# Designing a nanobody against SecB

The target is the preprotein translocase subunit SecB from Cytophagales.

Target sequence: MADKRIPFFIKAINTLEFATLPNIYKKEENVRITTNFQIGIDEKNNGIAVLLELNYTCNKNPFIIFKIQNEFGVDNDSFESFKNTKENKIIVPKGFLNHLAAMTVGTVRGVLHEKLKKTEFSEFLLPAIDVSEIPNEDMEYPLEQVAKKKKA

Starting nanobody (both chains are numbered sequentially): QVQLVESGGGLVQAGGSLRLSCAASGRTDRIYSMGWFRQAPGKERESVAAIRWSSGSTHYADSVKGRFTISRDNSKNTVYLQMNSLKPEDTAVYYCAAATFDFRMGIGGFLYWGQGTQVTVSS

The two are predicted to dock like this:
Amino acid sequence: MADKRIPFFIKAINTLEFATLPNIYKKEENVRITTNFQIGIDEKNNGIAVLLELNYTCNKNPFIIFKIQNEFGVDNDSFESFKNTKENKIIVPKGFLNHLAAMTVGTVRGVLHEKLKKTEFSEFLLPAIDVSEIPNEDMEYPLEQVAKKKKA
Amino acid sequence: QVQLVESGGGLVQAGGSLRLSCAASGRTDRIYSMGWFRQAPGKERESVAAIRWSSGSTHYADSVKGRFTISRDNSKNTVYLQMNSLKPEDTAVYYCAAATFDFRMGIGGFLYWGQGTQVTVSS
């Protein structure tokens, strides 16, 4: 999106799950890589989380399981601009979220490499991932606690 | 860091009721949603019910709709799962989980987990 400059920083990297199951992997067989992205918001701290669930599967059974999340902090003025108090919503631009997803892919690639390098799966790398559909539209979240503050 | 402790599991006859509790401690001010998950022997862990902190909105797996109710007590940072009309198929270890981001009831963002409590439903 032209003219949209949203300052942000990486606040945390959280590994939720990592496992390898060597008995499932067969060198002769095709490996399928599946990814599932989820995007969450922390209104209190101007935060956005991008969660990636990654599986390498052989014959429909996973042998590398990896769930990891980047937490991002967003510039306060920019985060306030996402708020639509009239409709009680937070609307986060698709283009910004695609950018965060791309950065998360980069983080995941590096962490996965490090976790696998002392295993028999050291040569497995995360391939390039097209994030243009992650998400495919602006994301909406409810705006919390506005009614309580006005009633006080 | 959020710590979660489940209680209330046990043995119950089919058709009976059981109430699970999950007490949250630590940085509970950061909790956006909590949920219950279960895992039966030889099966993958599955979502049972979830509740959003701010709105109280709930979500239930189809297999438990109408029988289970998730609720919370904000003053005690505790989430409950009321399980009625229990079936042998409900036998599993039940886990409490918490998310610190609003994933719009998405189940993949649960970062904190309890130790689990066993629920056994006999025929």
């Amino acid at each position: 999106m032209a003219d949209k400059r949203i300052p942000f920083f990486i606040k945390a990297i959280n590994t939720l799950e990592f496992a390898t199951l060597p008995n499932i992997y067969k060198k002769e067989e095709n490996v399928r890589i599946t990814t599932n992205f989820q995007i969450g918001i922390d209104e209190k701290n101007n935060g956005i989380a991008v969660l990636l669930e990654l599986n390498y599967t052989c014959n429909k059974n996973p042998f590398i399981i990896f769930k990891i999340q980047n937490e991002f902090g967003v510039d306060n003025d920019s985060f306030e601009s996402f708020k639509n108090t009239k409709e009680n919503k937070i609307i986060v631009p698709k283009g910004f979220l695609n950018h965060l997803a791309a950065m998360t892919v980069g983080t995941v690639r590096g962490v996965l490499h490090e976790k696998l390098k002392k295993t028999e799966f050291s040569e497995f790398l995360l391939p390039a991932i097209d994030v243009s559909e992650i998400p495919n539209e602006d994301m909406e979240y409810p705006l919390e606690q506005v009614a309580k503050k006005k009633k006080a | 860091q959020v710590q979660l402790v489940e209680s209330g599991g046990g043995l119950v006859q089919a058709g009976g009721s059981l109430r699970l509790s999950c007490a949250a401690s630590g940085r509970t001010d950061r909790i956006y949603s909590m949920g219950w998950f279960r895992q039966a022997p030889g099966k993958e862990r599955e979502s049972v019910a979830a509740i959003r902190w701010s709105s109280g909105s709930t979500h239930y797996a189809d297999s438990v709709k109408g029988r289970f109710t998730i609720s919370r007590d904000n003053s005690k940072n505790t989430v409950y799962l009321q399980m009625n009309s229990l079936k042998p198929e409900d036998t599993a270890v039940y886990y409490c989980a918490a998310a610190t981001f609003d994933f719009r009831m998405g189940i993949g963002g649960f970062l904190y987990w309890g130790q689990g409590t066993q629920v056994t439903v006999s025929s």

Every structure and outcome here is computed rather than measured, so any statement about binding is a prediction.

## 1. Y32R, F103Q, L111V

This variant ranks far worse than the starting design, which we keep. Originally, the binder's Y32 in CDR1 rests against target E144, while in CDR3, F103 covers target Q38, I39, G40 and L51, and L111 meets target L16. The mutated binder cannot be placed reliably. Losing aromatic and hydrophobic surface is a plausible cause, but we cannot single out one mutation.

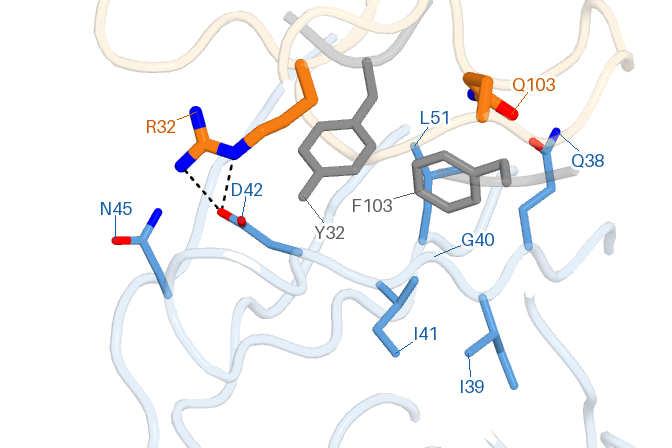
F103Q and Y32R near target Q38, G40, D42 and L51, with old side chains in gray, new ones in orange and target residues in blue. Here and below, any dashes link polar atoms that lie close in one sampled model; only those that persist from model to model count as bonds in the text.

## 2. F103I

On its own, F103I ranks far worse and is discarded. The prediction no longer settles on a binding position. Isoleucine is hydrophobic too, so greasiness seems insufficient. Target G40 has no side chain, and a flat ring probably lies over it better than a branched group can.

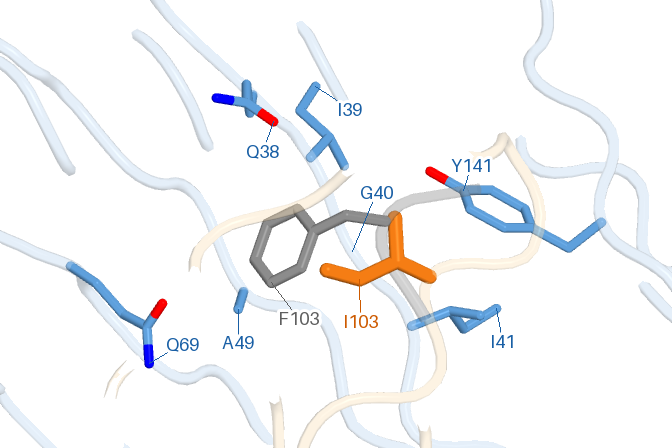
F103I, overlaid on the earlier pose, near target Q38, I39, G40 and A49.

## 3. S54Y, F103Y

The pair ranks better and becomes the best design so far. In CDR2, the binder's S54 hydrogen-bonds to target E144, whereas Y54 leans on target K44 and hydrogen-bonds there instead. Binder Y103 preserves the ring's contacts and adds a hydrogen bond to target Q69. Either mutation could account for the gain.

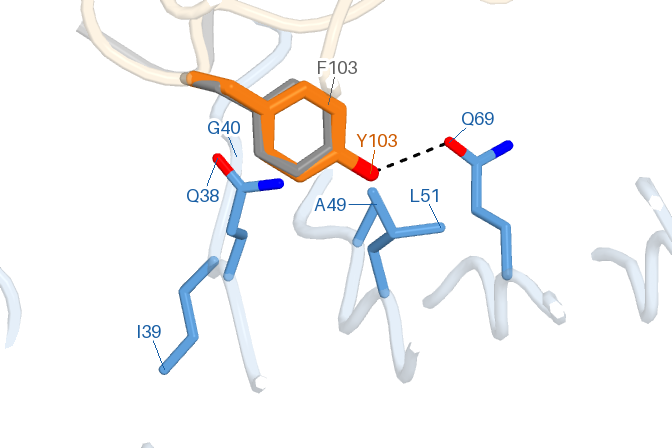
F103Y beside target Q38, G40, L51 and Q69.

## 4. D29E, F101Y, R104I

Together these rank far worse, and none is kept. The binder's D29 only grazes target K44, but F101 sits against target G40, I41, D42, G47, I48, A49, Q69 and E71. Binder R104 lies along target Y141 and hydrogen-bonds to the backbone of E140. The variant has no dependable pose. An added hydroxyl may crowd the site of F101, and isoleucine cannot donate the arginine's hydrogen bond.

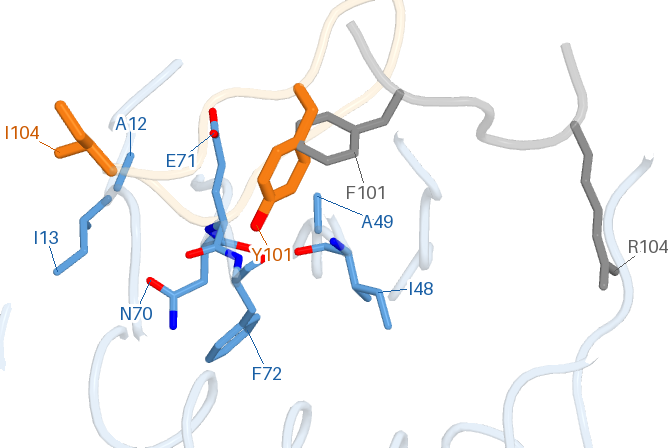
F101Y and R104I, overlaid on the earlier pose, near target I48, A49, E71 and F72.

## 5. F101D, Y103K, L111I

The result ranks far worse, leaving variant 3 in place. Both binder rings on the target's G40 strand become charged groups, the side chain meeting target L16 changes shape, and no convincing complex emerges. Burying charge is costly, and binder D101 would probably also be repelled by target D42 and E71.

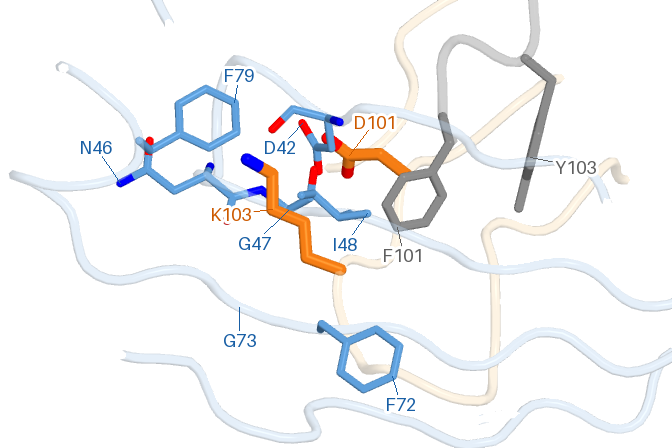
F101D and Y103K, overlaid on the earlier pose, near target D42, G47, I48 and F72.

## 6. G108Q, L111P

This CDR3 pair ranks far worse and is dropped. Beforehand, the backbone of binder G108 hydrogen-bonds to target K67 and binder L111 touches target L16; afterwards, the binder's placement is uncertain. A long glutamine or a rigid proline could distort the loop.

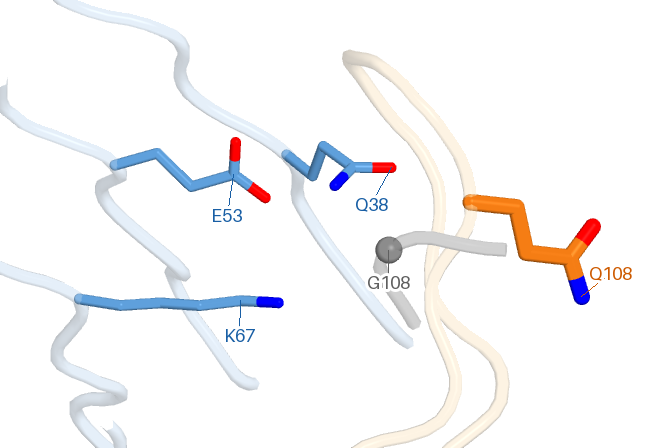
G108Q, overlaid on the earlier pose, near target Q38, E53 and K67.

## 7. Y32E, Y103H, G108I

Variant 7 ranks far worse, so we stay with variant 3. With no reliable pose, we can only reason from the old contacts. Binder E32 would bring negative charge toward target E144, H103 offers a smaller, more polar ring to target G40 and L51, and I108 adds bulk near target K67.

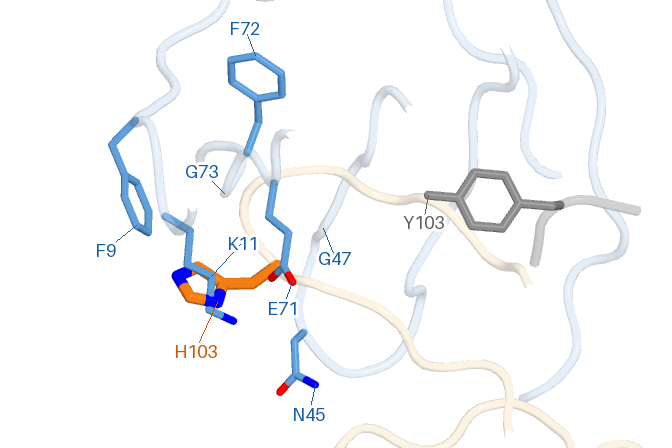
Y103H, overlaid on the earlier pose, near target F9, K11, E71 and F72.

## 8. S33Q

This CDR1 mutation ranks better and is carried forward. Neither serine nor glutamine touches the target consistently. However, the neighboring binder residue Y32 leaves target E144 to rest against D42 and hydrogen-bond to the backbone of E43. The benefit therefore appears indirect, perhaps through a repositioned loop.

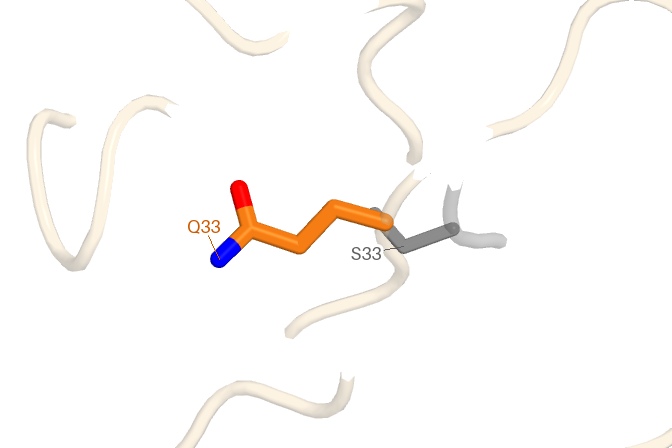
S33Q, with no target residue close enough to be drawn.

## 9. Y103F

Restoring phenylalanine ranks worse, and tyrosine stays. The binder's ring still covers the same patch and now reaches target A49, but the hydrogen bond to target Q69 is gone. This isolated comparison suggests that the hydroxyl is useful.

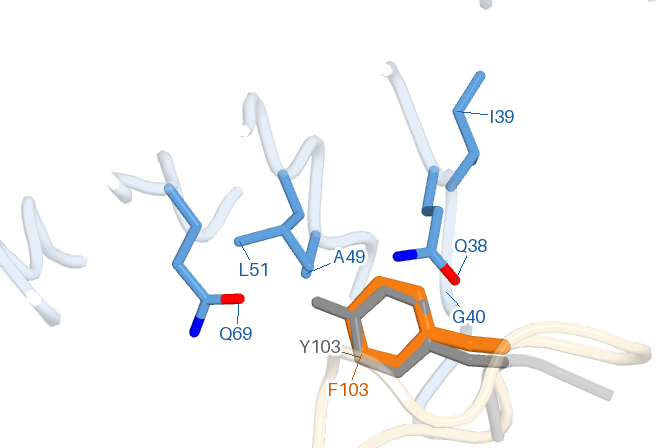
Y103F beside target G40, A49, L51 and Q69.

## 10. R52K, S57G, F101G

The combination ranks far worse and is set aside. The binder's R52 in CDR2 forms salt bridges with target E43 and E144 and a hydrogen bond to the backbone of P142, while binder S57 makes no lasting contact. The mutated complex is poorly defined. Stripping the ring from binder F101 is a likely cause, although lysine may also replace arginine imperfectly.

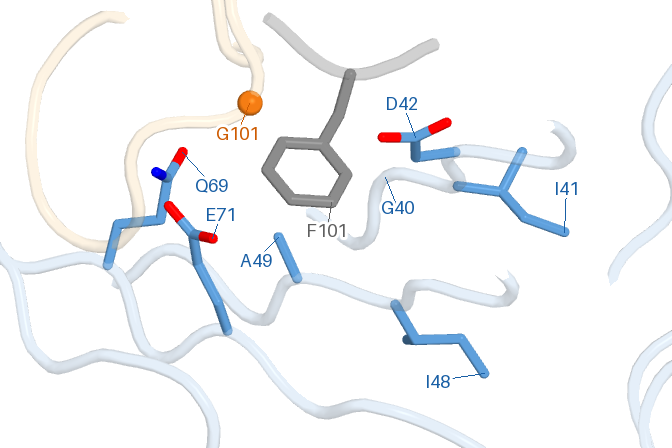
F101G, overlaid on the earlier pose, near target G40, I41, A49 and E71.

## 11. R104L, F110Y, L111P

These mutations rank far worse, and variant 8 remains the best design so far. Binder F110 and L111 only brush target K67 and L16, respectively, whereas R104 engages target E140 and Y141. No trustworthy pose is found. Leucine cannot supply the hydrogen bond to E140, and proline may bend CDR3 unfavorably.

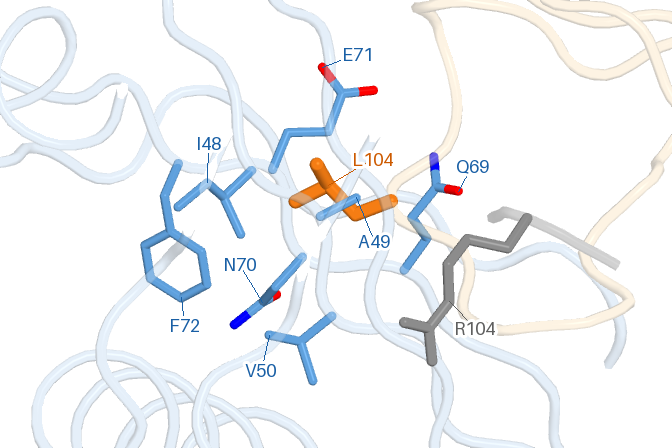
R104L, overlaid on the earlier pose, near target I48, A49, Q69 and E71.

## 12. Y54G, G56A, G108S

This set ranks better, and all its mutations are kept. Binder G54 gives up the tyrosine's contact with target K44 and just skims E144, while position 56 stays clear of the target. Binder S108 retains the backbone hydrogen bond to target K67 and adds hydrogen bonds to N36 and E53. A small hydroxyl suits that polar patch and may explain the gain, though it is not tested alone.

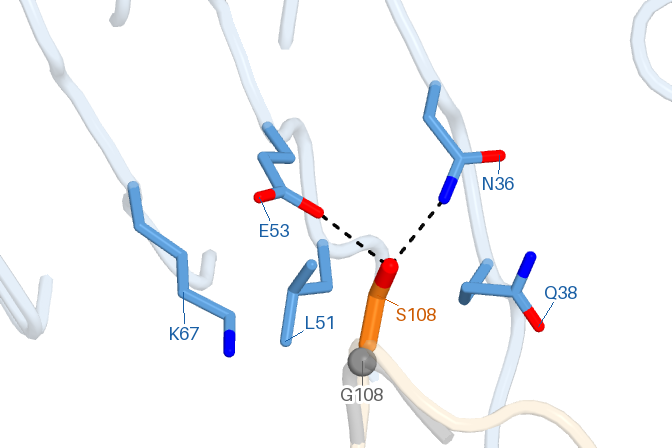
G108S among target N36, Q38, E53 and K67.

## 13. Y32W, F101Y, L111A

Variant 13 ranks far worse and is not adopted. It alters the binder residues touching target D42 and E43, the G40 strand and L16, and its docking becomes uncertain. Both variants containing F101Y fare badly, which hints that the site has little room for a hydroxyl, but each carries other mutations.

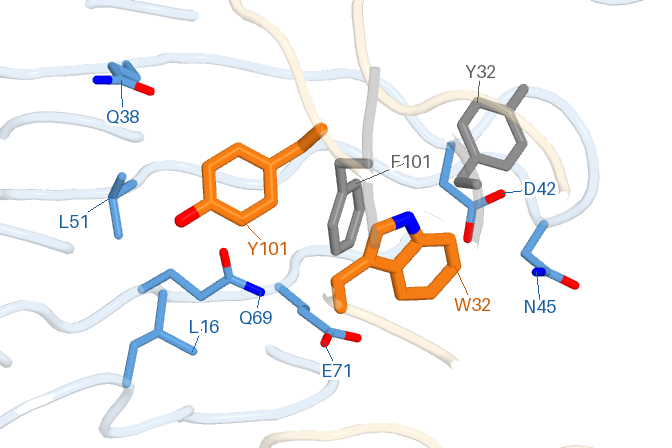
F101Y and Y32W near target Q38, D42, L51 and E71.

## 14. R52K, R104A

Replacing these arginines ranks far worse, so both stay. Binder K52 touches target E144 but loses the salt bridges and the hydrogen bond to P142. Binder A104 loses target E140 and Y141 and only grazes I39. New contacts elsewhere, including a salt bridge from binder R30 to target E71, do not compensate. Arginine's broad, hydrogen-bonding tip seems to offer more here than charge alone.

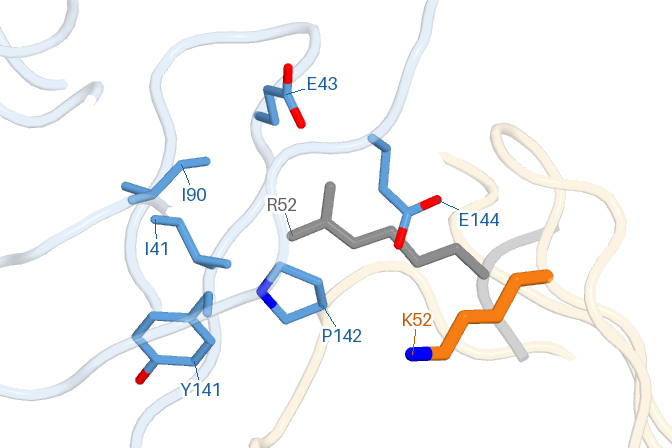
R52K near target E43, Y141, P142 and E144.

## 15. S55G, Y103F, G106A

This trio ranks better and becomes the best design so far. Binder G55 largely releases target E144, but binder A56 and S57 take up hydrogen bonds to it. Binder A106 rests against target Q38, which glycine scarcely reached. Binder F103 again loses the bond to target Q69. Since Y103F alone ranks worse in variant 9, the other mutations probably outweigh that loss.

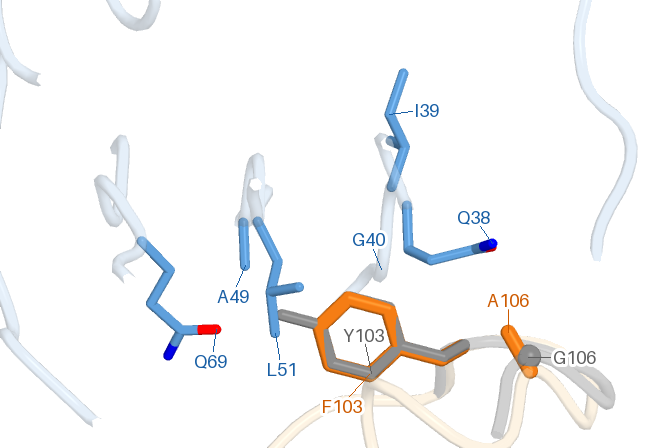
Y103F and G106A near target Q38, G40, L51 and Q69.

## 16. R52Y, S57E, L111M

The variant ranks worse and is not retained. Binder Y52 still touches target P142 but cannot form the salt bridges to E43 and E144. Binder E57 loses serine's hydrogen bonds to target E144 and disengages, plausibly through charge repulsion. Binder M111 keeps the contact with target L16, so the cost more likely lies in CDR2.

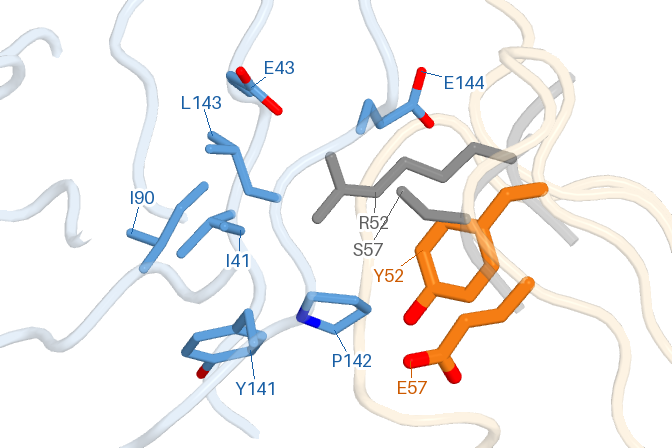
R52Y and S57E near target E43, P142 and E144.

## 17. S57I, D102N

This pair ranks worse, and neither mutation is kept. Binder I57 holds the backbone hydrogen bond to target E144 but lacks serine's side-chain bond, and binder R52 loses its hydrogen bond to target P142. Binder N102 pairs with the backbone of target I41 just as aspartate does. The contacts point toward S57I, without isolating it.

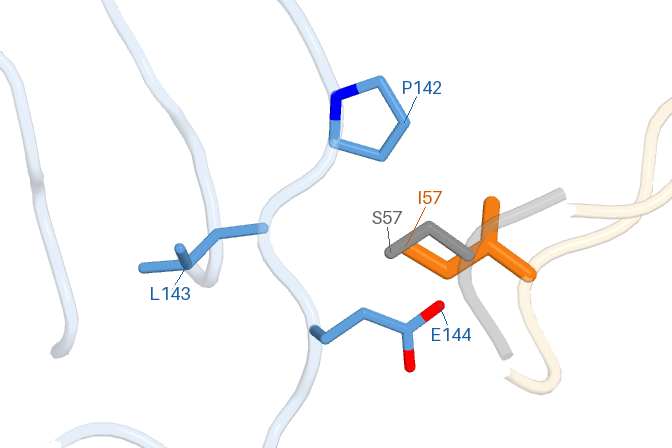
S57I beside target P142, L143 and E144.

## What this target wants from a binder

The best design overall is variant 15, which ranks far better than the start and has a confidently predicted interface. It carries S33Q, S54G, S55G, G56A, G106A and G108S, with position 103 back at phenylalanine.

Final sequence: QVQLVESGGGLVQAGGSLRLSCAASGRTDRIYQMGWFRQAPGKERESVAAIRWGGASTHYADSVKGRFTISRDNSKNTVYLQMNSLKPEDTAVYYCAAATFDFRMAISGFLYWGQGTQVTVSS

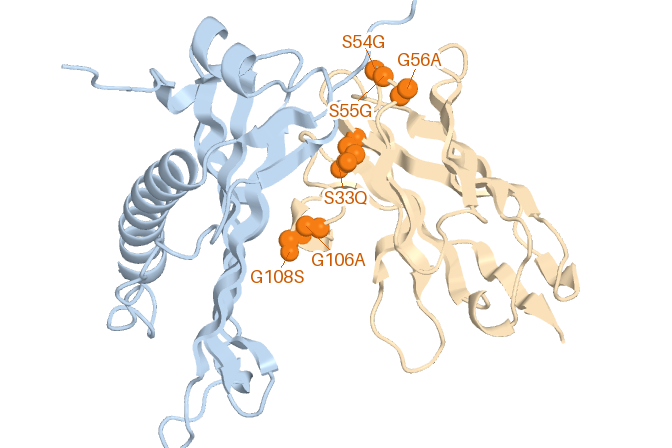
The final complex, with the target in pale blue, the binder in pale orange and side chains that differ from the start as orange spheres.

The predictions favor aromatic rings at binder positions 101 and 103, lying over the target's Q38–D42 strand, with the backbone of binder 102 paired to target I41 between them. Phenylalanine suits 101, while 103 accepts phenylalanine or tyrosine, with tyrosine ahead in the direct comparison. Nearby, the better-ranked designs keep binder R104 against target E140 and Y141 and L111 against target L16, and gain from mutation sets that include small side chains at 106 and 108.

For the target's acidic E43 and E144, the predictions favor arginine at binder 52 and a small hydrogen-bonding serine at 57. Binder Y32 engages target D42 and E43, apparently helped by Q33.

They disfavor isoleucine at binder 103 and, on evidence from combined mutations, other nonaromatic residues at 101 or 103, replacement of R52 or R104, acidic groups facing target E144, bulk at 108 and proline at 111.